Interviewer: The binder covers a patch of strands on the target, along with the neighbouring loops and a short stretch of helix. The target is a DUF4258 domain-containing protein from Streptomyces, and the binder is a 65-residue helical minibinder.

The target sequence is: MSEWRFLRTPHTIDQIAGLPVEARLPALELIDALETDPYAITAPYGEDDGLTRAASFSDWGTMVILCNPITKRITLLAVVWTG

The starting binder is: NKRIQEFLQLAKTADPAEKANVHLGIAILYDPSDKANKRKYWEEALKMMSDEDDIRLVKEFIAAL

Folding the sequences together gives this model.
């Protein structure tokens, strides 16, 4: 039985490490929460293509992800911090 | 399609596991009428995949084109 897994690659780690210190824990907590059901806690990013989702991890932070329904793997596309 | 171009750019610098997932995403995003591109990107993804159940599913998608 497949379950969702967020890919924690060097690219993912570098993007999180690029955030201000106060943003990193909220971003990591969102990453963990996404593994239960990313569609339950995200919304379409722009046009709804069924794959690209966005979720806020803070009033100042948004994560954009690719949800792959074939592999049940989540790829970090972008993380934005405006704080 | 802007989303496909964004995925193509990400695939250039993605780690191997991410490349496979991004290529699968590209294949899904192409319009059903563009069977040539869907086949191309399904087949590119297969080259990078190792999970046999996932591979079997992608091969079914190719066969259904």

What do your answers rest on?

Designer: The structures and effects on binding are all computed, so take them as plausible estimates rather than measurements.

Interviewer: Should D54L, in the binder's fourth helix, count as a gain-of-binding variant?

Designer: No, it is predicted to lose binding. D54 rests against target T71. With leucine, the binder cannot be placed reliably, so there are no new contacts to interpret.

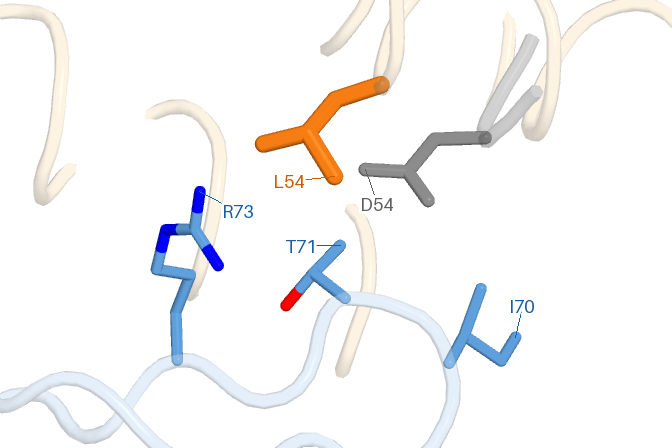
D54L beside target I70, T71 and R73, with the old side chain gray, the new one orange and target residues blue. The close-ups each come from a single predicted structure, whose polar contacts are dashed; only those that persist from model to model count as bonds in the text.

Interviewer: Should R56K, in the same helix, bind worse than the starting design?

Designer: No, it should bind about the same. Both side chains are positive, and neither keeps a steady contact with the target.

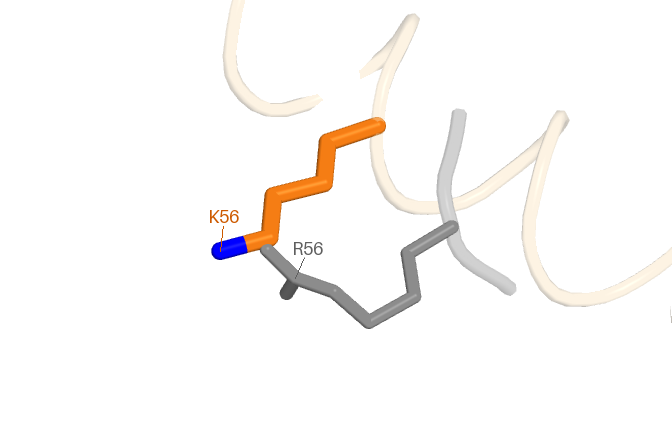
R56K, with no target residue near enough to draw.

Interviewer: How would you tag L24Q, in the second helix: better, worse or tie?

Designer: Better, by a large predicted margin. Leucine only leans on target N68, whereas glutamine hydrogen-bonds to it, so a polar partner probably suits that amide. Binder R3 also gains a hydrogen bond to the target's E47 backbone. Binder N21 settles against target R73, giving up its bond to T71 and its backbone bond to N68. This variant becomes the current lead.

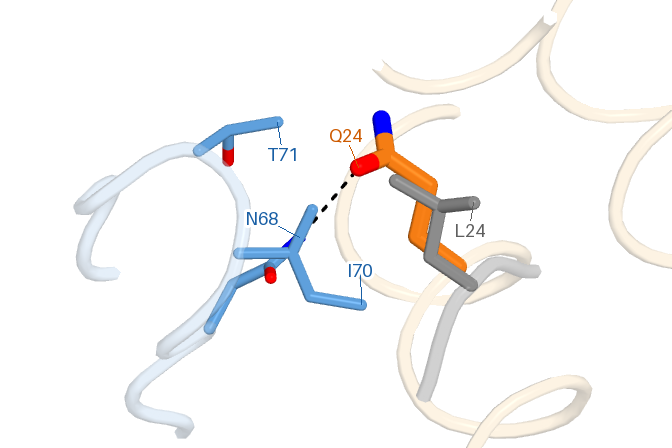
L24Q with target N68, I70 and T71.

Interviewer: Is R3N, in the first helix, going to bind worse?

Designer: Yes, worse in the prediction. Arginine forms a salt bridge with target D49 and hydrogen-bonds to T52 and the backbones of Y45 and E47. Asparagine manages only a hydrogen bond to D49, presumably lacking the reach and charge for the rest.

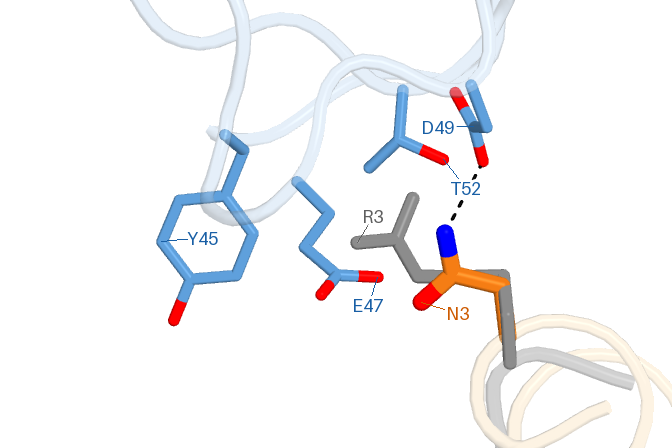
R3N with target Y45, E47, D49 and T52.

Interviewer: Does D15T, in the loop before the second helix, gain binding?

Designer: No, a large loss is predicted. Threonine still touches target T9 but drops the aspartate's hydrogen bonds to T9 and the H11 backbone. Binder E18 also loses its bonds to target H11 and T12. Aspartate often caps the start of a helix, which may be its job here.

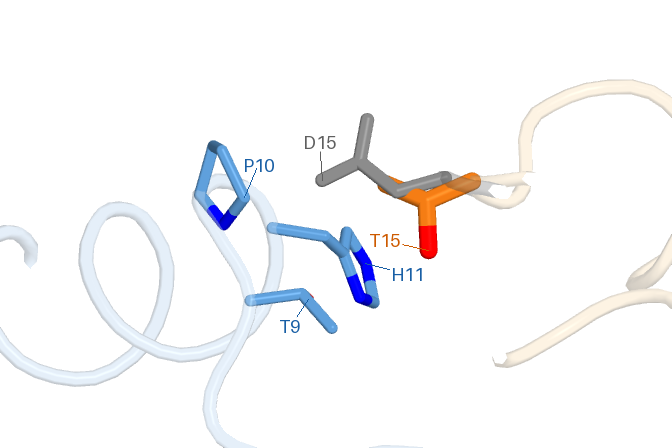
D15T with target T9, P10 and H11.

Interviewer: Should N21H, in the second helix, bind worse than the current lead?

Designer: Yes, it should be far worse. Asparagine hydrogen-bonds to target N68, T75 and the R73 backbone. Of these, histidine keeps only the T75 bond, though it still lies against target L7 and R73.

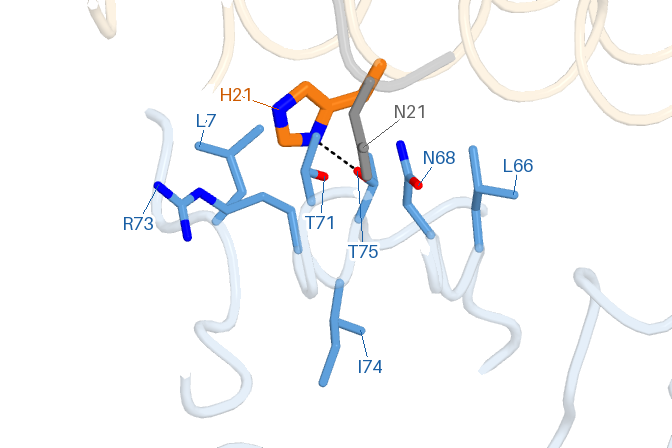
N21H with target L7, N68, R73 and T75.

Interviewer: Better, worse or tie for N21L?

Designer: Worse, with a large computed drop. Leucine sits against target L7, R73 and T75, but its side chain cannot hydrogen-bond, which is the likely cost. Binder E18 also comes away from target T75, and a new bond from binder Q24 to target T71 does not compensate.

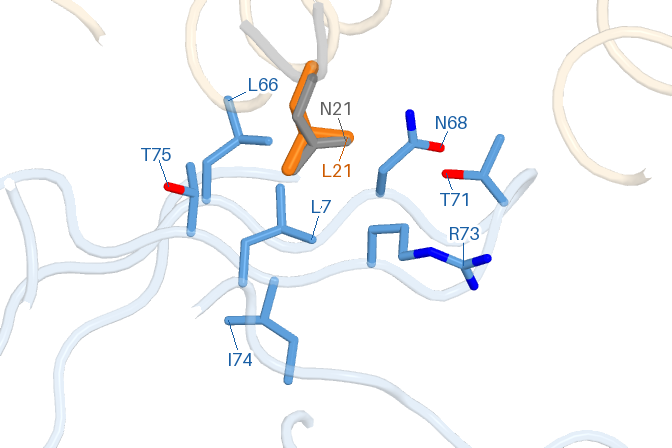
N21L with target L7, N68, R73 and T75.

Interviewer: Is I28V, further along that helix, going to bind worse?

Designer: Yes, it is expected to. Isoleucine spans target loop residues L51 and I70, while valine, a carbon smaller, reaches only L51. Binder R3 also loses its bond to the target's E47 backbone.

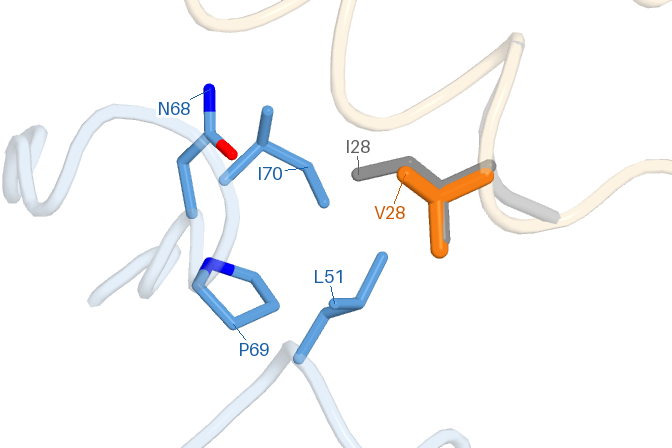
I28V with target L51, N68, P69 and I70.

Interviewer: Would you call V22S, also in the second helix, a gain?

Designer: No, it loses predicted binding. Valine rests on L66 in a target strand, and the small, polar serine hardly reaches that nonpolar side chain. Binder D15 also loses its hydrogen bonds to target T9 and H11, so the cost may extend beyond this spot.

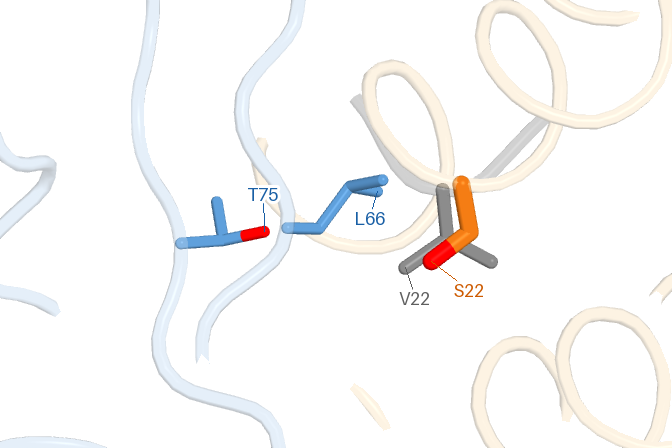
V22S with target L66 and T75.

Interviewer: In deciding what to keep, should we expect I26V to bind worse than the current lead?

Designer: No, expect about the same. Neither residue at this second-helix position has a lasting target contact. Binder R3 lets go of the target's E47 backbone here too, suggesting that bond matters little.

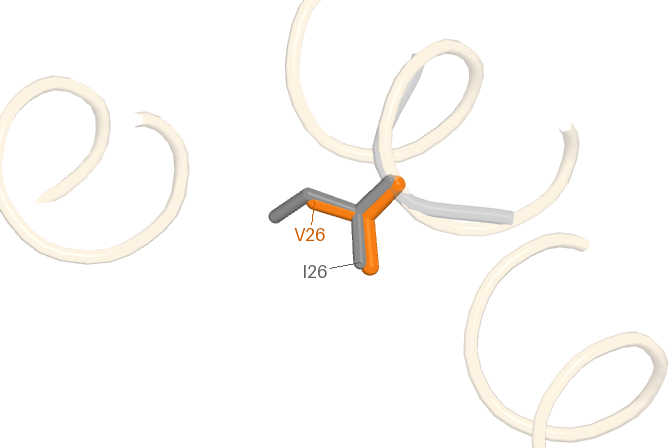
I26V, with no target residue close enough to show.

Interviewer: Tag V22L as better, worse or tie.

Designer: Better, as modelled. Like valine, leucine contacts target L66. Its larger nonpolar side chain may fill the space more snugly, though the contacts alone don't explain the gain. Some even disappear, including binder E18's packing against target H11 and binder N21's against target R73. The current lead is now L24Q+V22L.

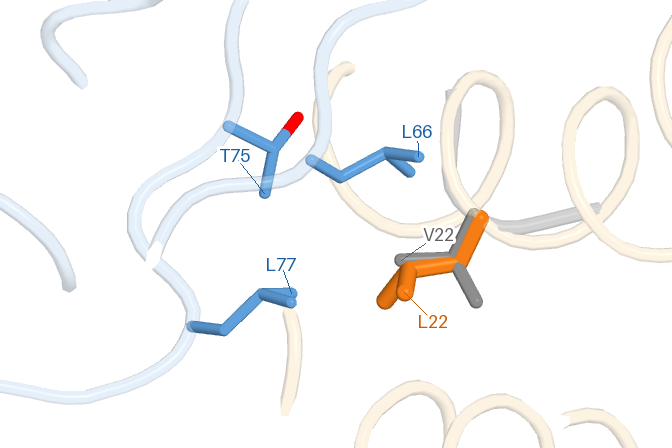
V22L with target L66, T75 and L77.

Interviewer: On this new background, is N21H going to bind worse?

Designer: Yes, far worse by prediction. Histidine touches more of the target, adding packing against L66, N68, R73, I74 and T75, and it keeps the hydrogen bonds to T75 and the R73 backbone. But the N68 bond is missing again, and extra packing apparently cannot replace it.

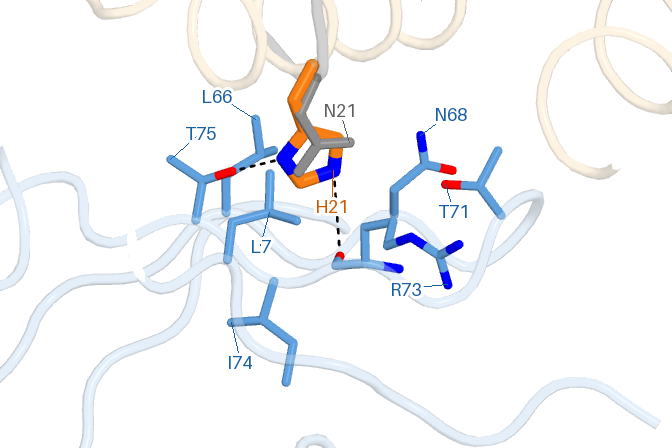
N21H with target L7, L66, N68, R73, I74 and T75.

Interviewer: Should N21V be considered a gain-of-binding variant?

Designer: No, the predicted loss is large. Valine lies against target L7, L66 and R73 with none of asparagine's hydrogen bonds. As with leucine, a nonpolar side chain seems to leave the target's polar groups poorly served.

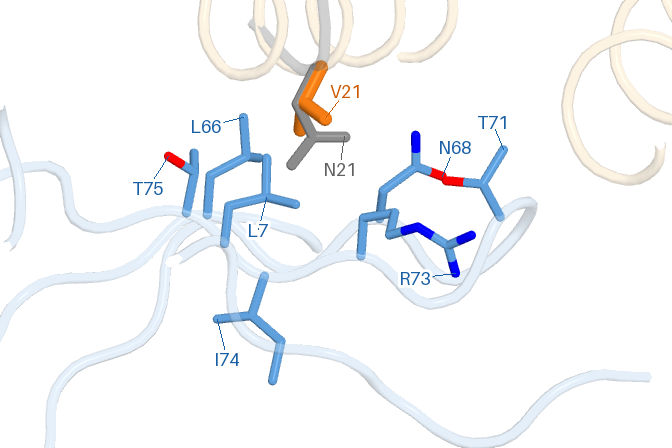
N21V with target L7, L66, N68, R73 and T75.

Interviewer: Should Q24T bind worse than the current lead?

Designer: Yes, it should bind far worse. Threonine hydrogen-bonds to target N68 as glutamine does, so the contacts don't account for the drop. The shorter, branched side chain may make that bond with poorer geometry.

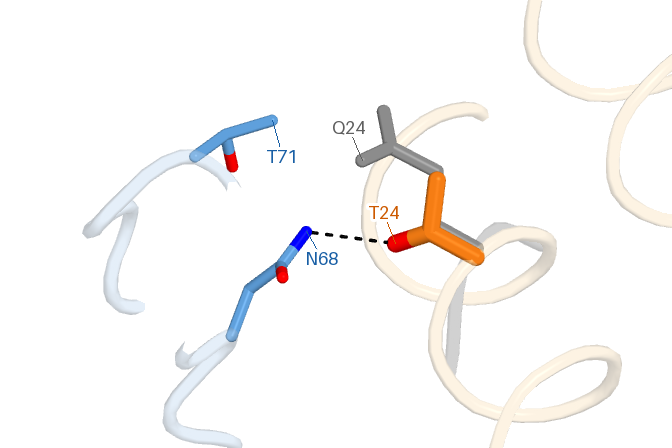
Q24T with target N68 and T71.

Interviewer: Which tag fits F61Q, in the fourth helix: better, worse or tie?

Designer: Better, the prediction says. Glutamine keeps phenylalanine's contact with target I70, and binder L57 now meets target I70 and T71. Removing the bulky ring may let the helix settle against that loop. The current lead becomes L24Q+V22L+F61Q.

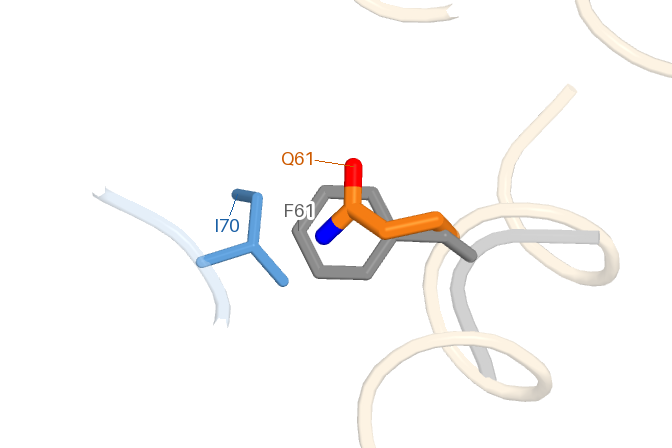
F61Q with target I70.

Interviewer: Is Q24H going to bind worse?

Designer: Yes, much worse as computed. Histidine retains a hydrogen bond to target N68 and adds packing against N68 and I70, while binder W42 loses touch with I70. The rigid ring may crowd a site that suits a flexible amide.

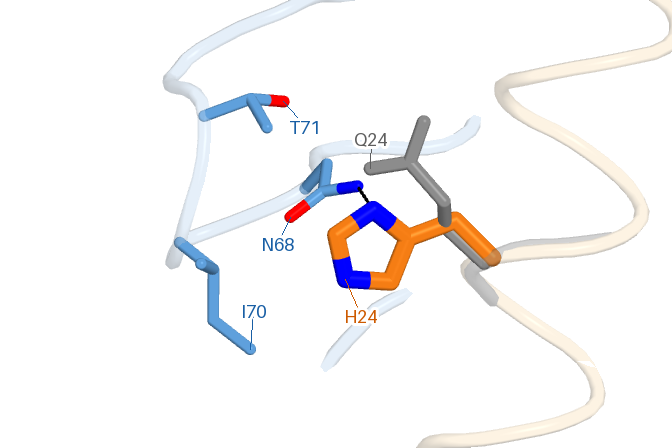
Q24H with target N68, I70 and T71.

Interviewer: With binder Q61 in place, does Q24T gain binding?

Designer: No, it again loses a great deal of predicted binding. The bond to target N68 persists, while binder L57 slips off target T71. Simply having that bond seems insufficient, and glutamine's length and shape probably matter too.

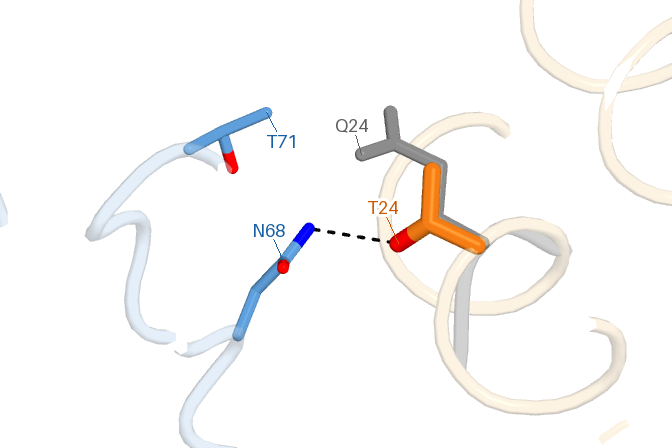
Q24T beside target N68 and T71.

Interviewer: Should D54F bind worse than the current lead?

Designer: Yes, it should. In the current lead, D54 touches target T71 and forms a salt bridge with R73. Phenylalanine touches both but has no charge to offer. Binder D51 loses its own bridge to R73, and binder I28 and L57 part from target I70 and T71 respectively. Taken with D54L, this suggests an acid suits the site better than a hydrophobic group.

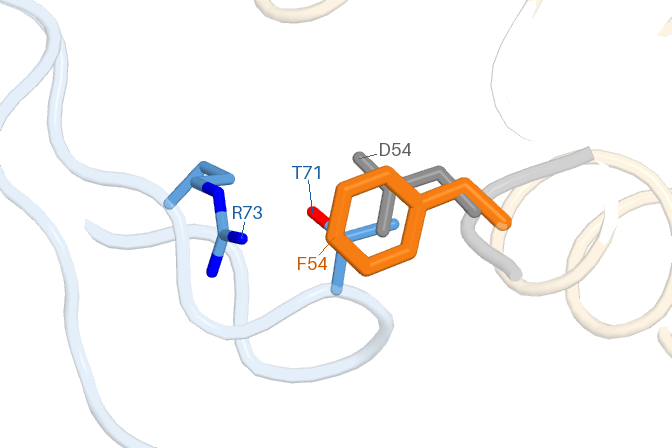
D54F with target T71 and R73.

Interviewer: Better, worse or tie for Q61A?

Designer: A predicted tie, so the current lead keeps Q61. Alanine gives up the contact with target I70 at no clear cost, which suggests that F61Q helps mainly by removing the ring.

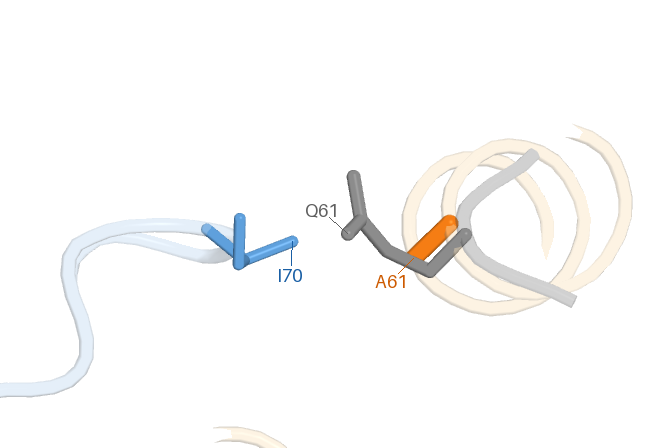
Q61A with target I70.

Interviewer: Which design comes out best overall?

Designer: The one carrying V22L+L24Q+F61Q. It is predicted to bind far better than the start, with a confidently modelled interface.

Its sequence is: NKRIQEFLQLAKTADPAEKANLHQGIAILYDPSDKANKRKYWEEALKMMSDEDDIRLVKEQIAAL

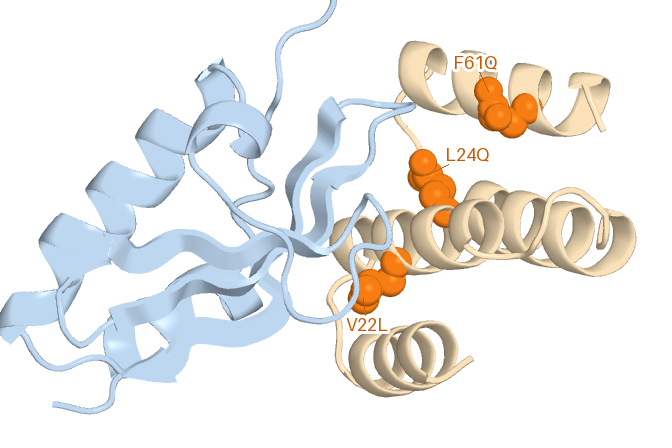
The whole final complex, with the target pale blue, the binder pale orange and the side chains changed by V22L+L24Q+F61Q as orange spheres.

Interviewer: What does this target want from a binder?

Designer: The predictions favor well-fitted polar side chains on and just before the binder's second helix. They want asparagine at 21 for target N68, T75 and the R73 backbone, glutamine at 24 for N68, and aspartate at 15, alongside binder E18, for the target's T9 to T12 stretch. They also favor complementary charges, with arginine at binder position 3 facing target D49 and aspartate at 54 facing target R73.

For nonpolar contacts, they prefer leucine at binder position 22 against target L66, and isoleucine at 28 to span target L51 and I70. At binder position 61, glutamine or alanine does better than phenylalanine, while 26 and 56 tolerate the conservative changes tried.

They argue against shrinking binder residues 3, 22 or 28, putting threonine at 15, or making 54 hydrophobic. They also weigh heavily against trading the amides at 21 and 24 for rings or branched side chains, even ones that touch more of the target.